Designing an antibody Fv against the RimM PRC barrel

The target is the PRC barrel domain of ribosome maturation factor RimM from Salinispora arenicola.

Target sequence: PEEFHDHQLVGLAVVTSAGERLGEIVRIDHAPAADLLVLRRPGDRDVLIPFVRAIVPEVDLAGGRVVVDPPGGL

Starting Fv: VH: EVTLKESGPALVKPTQTLTLTCTFSGFSLSTFLVGVGWIRQPPGKALEWLANINYSDSKFYNPSLKNRLTISKDTSKNQVVLTMTNMDPVDTATYYCARSKGTDDIVWGQGTMVTVSS VL: DIQMTQSPSSLSASVGDRVTITCLASEDNTLLVAWYQQKPGKAPKLLIYAFGHLQSGVPSRFSGSGSGTDYTLTISSLQPEDFATYYCQQASLTTLTFGGGTKVEIK

Computed backbone of the complex, before any changes:
């Protein structure tokens, strides 16, 4: 069965539940409570997204994207 | 079924090094997003996080204690080990290990009481 | 070091009362917040994860809210089984920090 390795997640587009593309994942960082997806945005700072179901409800490897739903937005 | 059990000495003298072992079953520390942490609680007092280690061998320590703590794992034995140097009576507490998988799947051990006194 | 200042340290309330417990982070670096319930002689039990998400099996009278440095746990209608000590836990990039705890007693 397939598991999520860093190379499978790096390069995926990050979209909101409404379909807005925010940027792409450039790496995975580790933190004590969760792994973090590092989102690179065009012309803006990188954003750390906790890789937890409450904030990242969907990973669509076939579609090349992850869906994010962070509390309060980015 | 996931279970964790803490083991180690019940009594430690001041200045000695404490070694605690978390022996677990029902999961592997190789599994994606899995981590094991140590938390302590002095009698009648608040929970205090000590250290975590995860599936990728990333290690995290409470910064106020980091010079005293070392965490390691032995995946083949299903064990996580915490070493804490220079014990003091204020370190008297119940020590827990806990497994996390994501943030919504947490299982705690029963805890082990460690008393530090002459 | 981040600190989580939890208040009040204790409270007494009647069954049916609305109870609010607050945690203030000393820095604005929070990635996740969780809330735990602990009964005497037992390990803590996760109630709320990722700010306001209820753990499976936790009654809907529990809720979590907040942002930035201010976070709250609310029990909308206190029940006899809710007497316990409650802890917030803040996760940052490198640390986990528990609040000092709130002991809830039922009148």
């Amino acid at each position: 069965p397939e598991e999520f390795h860093d190379h499978q997640l790096v390069g995926l587009a990050v979209v909101t539940s409404a379909g807005e593309r925010l940027g792409e994942i450039v790496r995975i960082d580790h933190a004590p409570a969760a792994d973090l997806l590092v989102l690179r945005r065009p012309g803006d700072r990188d954003v750390l997204i906790p890789f937890v179901r409450a904030i990242v409800p969907e990973v669509d490897l076939a579609g090349g994207r992850v869906v994010v739903d962070p509390p309060g937005g980015l | 079924e996931v279970t964790l059990k803490e083991s180690g000495p019940a009594l430690v003298k001041p200045t000695q090094t404490l070694t605690l072992t978390c022996t677990f079953s029902g999961f592997s520390l190789s599994t994606f997003l899995v981590g094991v942490g140590w938390i302590r609680q002095p009698p009648g007092k608040a929970l205090e996080w000590l250290a975590n280690i995860n599936y990728s061998d990333s290690k995290f320590y409470n910064p106020s204690l980091k010079n005293r703590l070392t965490i390691s794992k032995d995946t083949s034995k299903n064990q996580v080990v915490l070493t804490m140097t220079n014990m003091d009576p204020v370190d008297t507490a119940t020590y827990y290990c806990a497994r996390s998988k994501g943030t919504d799947d947490i299982v705690w051990g029963q805890g082990t009481m460690v008393t530090v006194s002459s | 070091d981040i600190q989580m200042t939890q208040s009040p340290s204790s409270l007494s309330a009647s069954v049916g009362d609305r109870v609010t417990i607050t945690c203030l982070a000393s820095e604005d670096n929070t990635l996740l917040v969780a809330w735990y319930q602990q009964k005497p002689g037992k390990a803590p039990k996760l109630l709320i994860y990722a700010f306001g998400h209820l753990q499976s099996g936790v009654p809907s009278r529990f809720s979590g809210s907040g942002s930035g440095t201010d976070y709250t746990l609310t029990i909308s209608s206190l029940q006899p089984e809710d007497f316990a000590t409650y802890y917030c836990q803040q996760a940052s990039l490198t640390t986990l920090t528990f609040g000092g705890g709130t002991k809830v007693e039922i009148k």

Nothing here is measured in a lab: every structure and every outcome is a computed prediction.

The first round is L:L93->V + L:L96->Y, both in CDR-L3 (H: and L: mark the sequentially numbered heavy and light chains; target residues have no prefix). L:L93 only grazes H30, A31, P32, L36 and L48, while L:L96 rests on P32 and A33. The variant is predicted to be a far worse binder than the starting design, which remains our reference. No reliable pose emerges, so there are no new contacts to read. Tyrosine may be too bulky against that target loop, but either swap could be responsible.

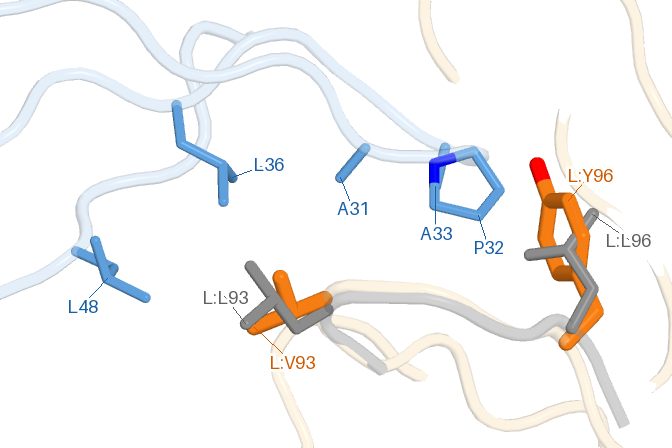
L:L93->V + L:L96->Y near A31, P32, A33, L36 and L48, with old side chains gray, new ones orange and target residues blue. The close-ups each come from a single predicted structure, whose polar contacts are dashed; a bond that most other predictions lack is treated as absent in the text.

Next is H:F32->M + H:F60->L. H:F32, in CDR-H1, lies against F4 and F51, and H:F60, in CDR-H2, covers H30, A31 and P32. The pair appears to leave predicted binding about level, and the reference stays. The pose changes, however: H:M32 meets T16 and L22, and H:L60 meets G72. The rings may help specify the original docking, so I would not treat these side chains as interchangeable.

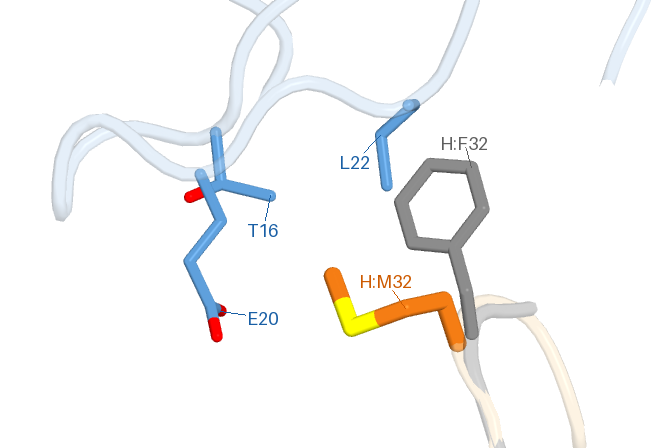
H:F32->M near T16, E20 and L22, with the old binder laid onto the new pose.

H:S56->N alters a CDR-H2 serine that touches and hydrogen bonds to H30. The computed binding call is no change, and we keep serine. Asparagine makes the same contacts, so either small polar group seems adequate. Nearby, H:N52 loses its bond to the P32 backbone and H:S58 comes off H30, at no evident net cost.

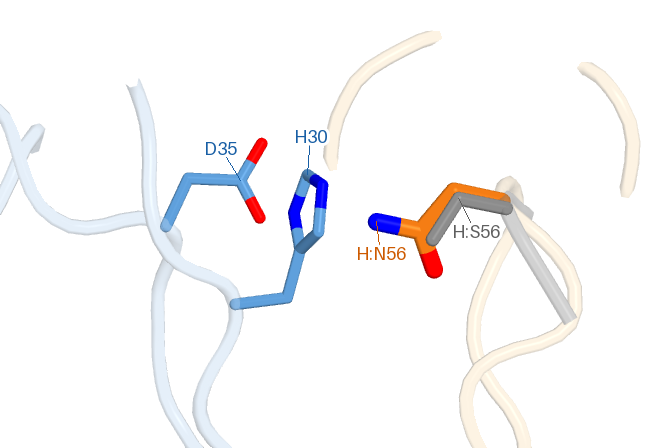
H:S56->N beside H30 and D35.

H:F32->D + L:F51->I replaces the heavy-chain ring on F4 and F51 and a CDR-L2 ring on P71. This variant is expected to bind worse than the reference and is dropped. H:D32 sits near the negative E3, and L:I51 finds no stable contact. H:L33 shifts from D35 to E3 and F4, and H:T103 picks up A33. Charge repulsion and lost aromatic packing are both plausible costs, though we cannot separate them.

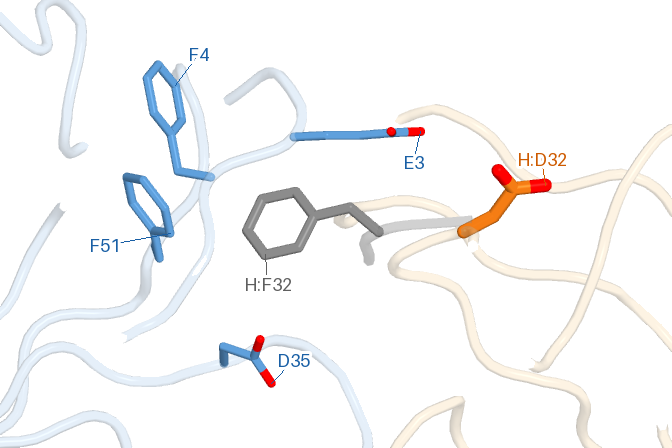
H:F32->D among E3, F4, D35 and F51.

In H:G102->D + L:L96->I, the CDR-H3 glycine has no consistent partner, and the leucine lies on P32 and A33. The pair appears to improve predicted binding greatly and becomes the reference. H:D102 sits against V52, hydrogen bonds to the R53 backbone and forms a salt bridge with its side chain. L:I96 keeps the leucine's contacts, while H:S56 loosens its packing on H30. The aspartate's new interactions are the likelier explanation, although neither swap is tested alone.

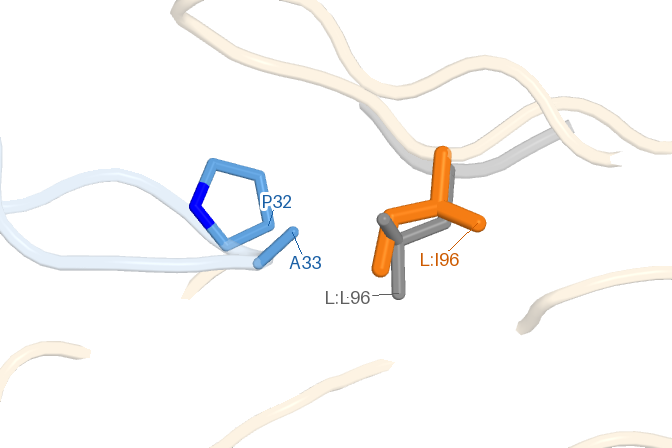
L:L96->I beside P32 and A33.

L:L31->Y enlarges a CDR-L1 residue that leans on L36. The predicted call is no change, so leucine stays. Tyrosine reaches L48 instead, as does L:L93, and H:S56 settles back against H30. It looks like an even trade between neighbouring hydrophobic contacts.

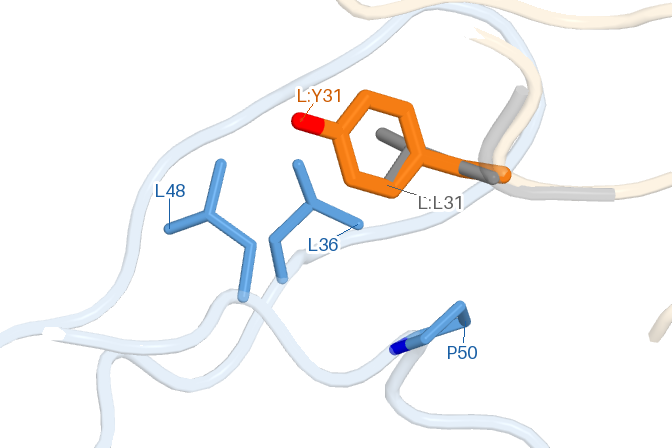
L:L31->Y near L36, L48 and P50.

The next round is H:S56->M + L:A50->I. The serine hydrogen bonds to H30, and the CDR-L2 alanine just brushes A54. The variant is modelled as a far worse binder than the reference and is discarded. Methionine touches H30 without the bond, H:S58 loses its contact there, and L:I50 presses on V52, I55 and P71. Added contact need not mean a better fit: the branched isoleucine may crowd that surface, or methionine may disturb the polar setting of H30.

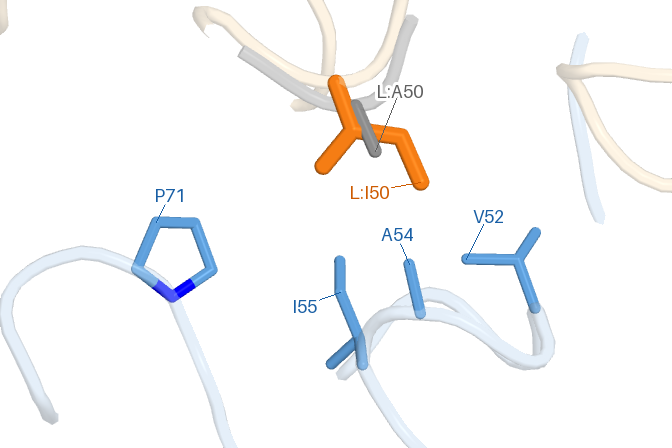
L:A50->I beside V52, A54, I55 and P71.

H:G35->R puts a long, charged side chain at a CDR-H1 position with no regular target contact. It appears to improve predicted binding and is carried into the reference. The arginine lies against A33 and hydrogen bonds to its backbone, while H:N54 gains a bond to H30. This single swap earns the credit, probably by spanning a gap to exposed backbone.

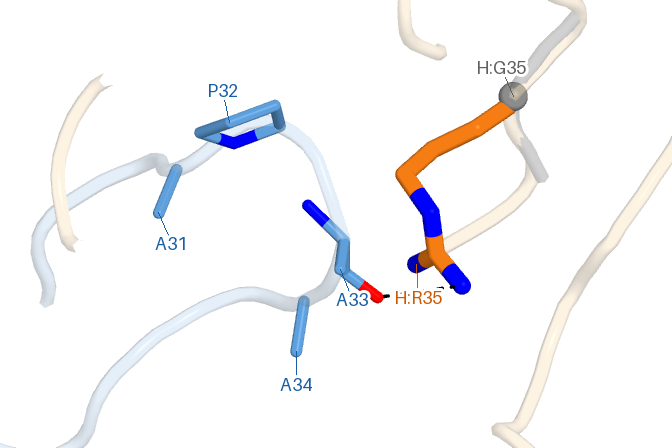
H:G35->R beside A31, P32, A33 and A34.

H:D104->Y + L:L32->N changes a CDR-H3 aspartate salt-bridged to R53 and a CDR-L1 leucine resting on P50. The computed call is a large loss, and the reference stands. Tyrosine still touches and hydrogen bonds to R53, but H:D102 loses its salt bridge too, and L:N32 has no lasting contact. H:F32 shifts from E3 toward H5 and L9, and H:R35 moves its backbone bond from A33 to A31. Lost charge pairing and lost hydrophobic cover on P50 could both contribute.

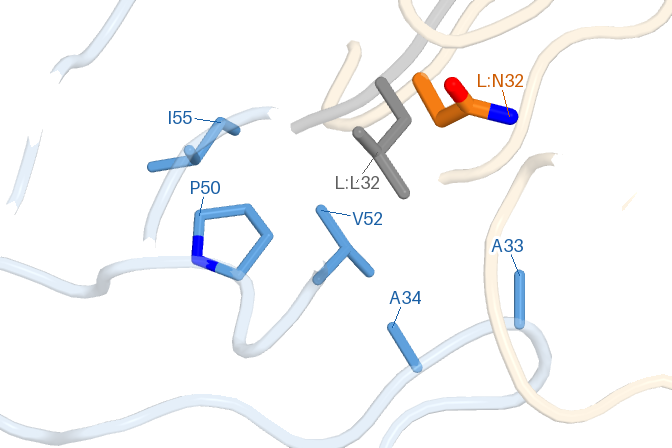
L:L32->N near A33, A34, P50, V52 and I55.

With H:S58->N + L:L93->R, we change a CDR-H2 serine lying against H30 and the leucine that skims H30 to P32, L36 and L48. The variant is predicted to bind better than the reference and replaces it. H:N58 adds a hydrogen bond to H30, as H:N54 and H:S56 give up theirs. L:R93 lies along L48 and pairs with D29, despite the positive R27 nearby. H:R35 gains the P32 backbone, A34 and a salt bridge to D35, while H:L33 leaves F51. The new charge pairs may explain the gain, but the swaps' shares are unknown.

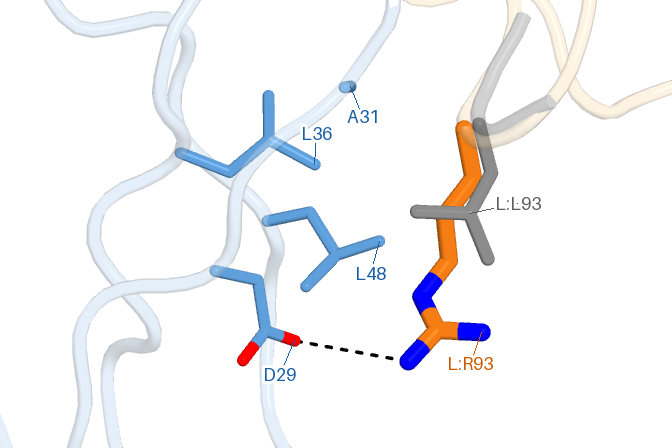
L:L93->R among D29, A31, L36 and L48.

Then comes H:D102->V + L:S92->Y. At this stage the aspartate touches V52 and bonds to the R53 backbone, while the CDR-L3 serine scarcely reaches A31 and P32. The pair appears to impair predicted binding severely and is not kept. Valine only grazes R53, and tyrosine only grazes L48. L:L31 slides from L36 to P50, and L:L32 picks up V52. Valine's side chain cannot hydrogen bond, which fits an important role for the aspartate, though tyrosine's bulk may also hurt.

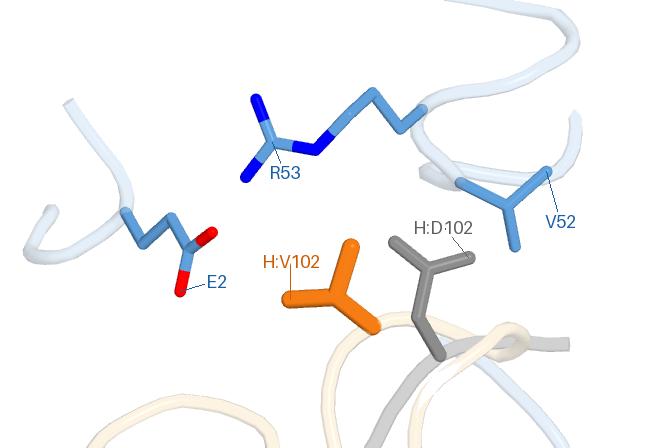
H:D102->V near E2, V52 and R53.

L:T94->S trims a CDR-L3 threonine at the fringe of P32. The predicted call is no change, and threonine stays. Serine is just as peripheral, suggesting that the methyl group does little.

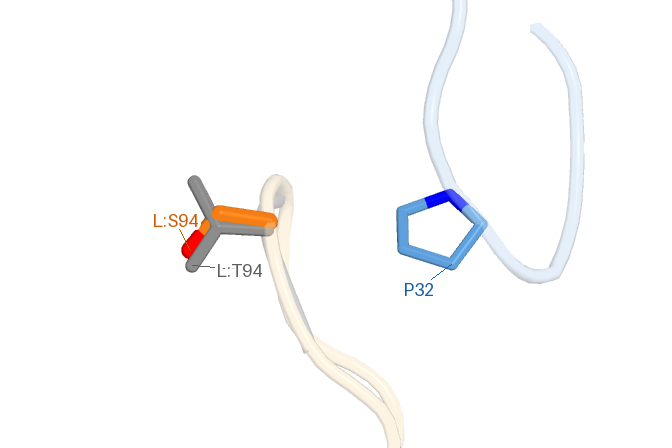
L:T94->S beside P32.

L:T94->D puts a charge at that same glancing contact with P32. This variant is expected to bind about as well as the reference, which we retain. Aspartate also hardly meets P32, so its charge probably remains in solvent.

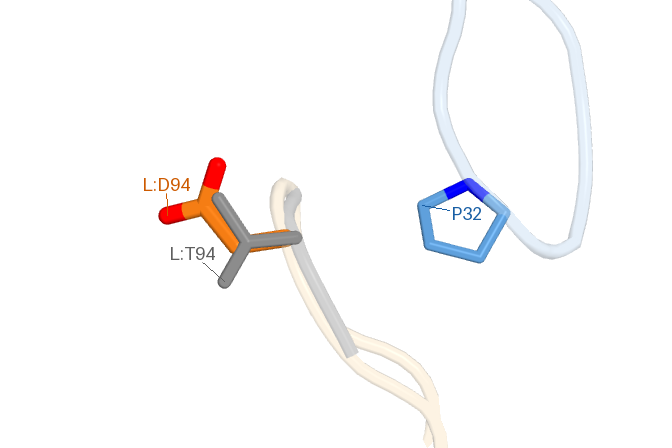
L:T94->D beside P32.

H:R35->G removes the arginine that now bonds to the P32 and A33 backbone, touches A33 and A34, and pairs with D35. It appears to have essentially no effect on predicted binding, and the reference keeps arginine. Glycine replaces none of those interactions, and H:Y55 comes off H30, so the contacts do not explain the result. Perhaps the arginine's earlier benefit becomes redundant once H:N58 and L:R93 are present.

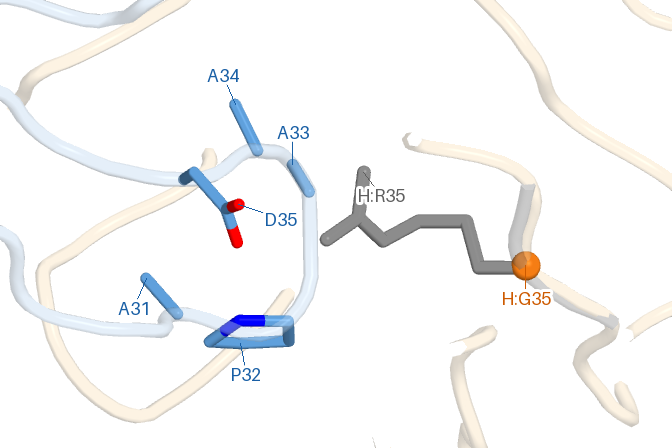
H:R35->G near A31, P32, A33, A34 and D35.

L:F51->M exchanges the CDR-L2 ring on P71 for a flexible hydrophobic chain. The computed call is no change, so phenylalanine stays. Methionine also covers P71, and H:D102 gains packing against R53. Nonpolar contact seems sufficient here, with or without a ring.

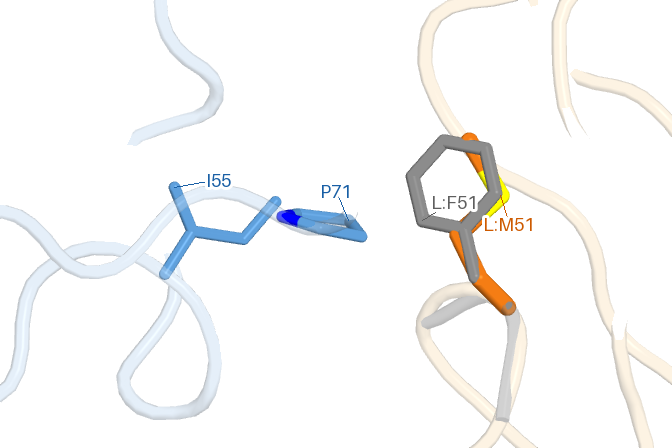
L:F51->M near I55 and P71.

The best design overall carries H:G35->R + H:S58->N + H:G102->D + L:L93->R + L:L96->I. It is predicted to bind far better than the start, with a confidently modelled interface.

Final Fv: VH: EVTLKESGPALVKPTQTLTLTCTFSGFSLSTFLVRVGWIRQPPGKALEWLANINYSDNKFYNPSLKNRLTISKDTSKNQVVLTMTNMDPVDTATYYCARSKDTDDIVWGQGTMVTVSS VL: DIQMTQSPSSLSASVGDRVTITCLASEDNTLLVAWYQQKPGKAPKLLIYAFGHLQSGVPSRFSGSGSGTDYTLTISSLQPEDFATYYCQQASRTTITFGGGTKVEIK

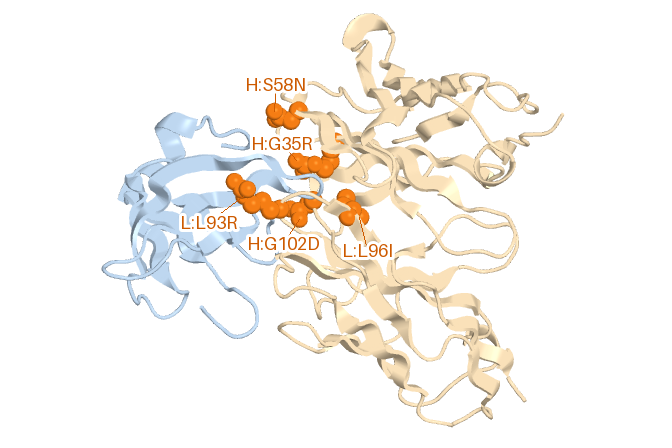
The whole final complex, with the target pale blue, the binder pale orange and side chains that differ from the start as orange spheres.

The predictions favor a binder that encloses the target's H30 to D35 stretch with both packing and polar contacts. H:F60, framework H:W49 and aliphatic L:I96 surround P32, while H:N52 bonds to its backbone, H:N58 to H30 and H:Y55 to D35. On either side, they favor an aspartate at H:102 that can reach the R53 backbone and an arginine at L:93 that can reach D29, though each arrives with a second swap. Arginine at H:35 helps in one background but is dispensable in the final one.

The remaining interface favors hydrophobic side chains: H:F32 on F4 and F51, L:L31 on L36, L:L32 on P50, and phenylalanine or methionine at L:51 on P71. There is room for tyrosine at L:31, asparagine at H:56, and serine or aspartate at L:94. The predicted losses all come from paired swaps, so the cautions are provisional: avoid an acid at H:32 near E3, removing the CDR-H3 aspartates near R53, a polar residue at L:32, methionine at H:56, and extra bulk at L:50, L:92 or L:96.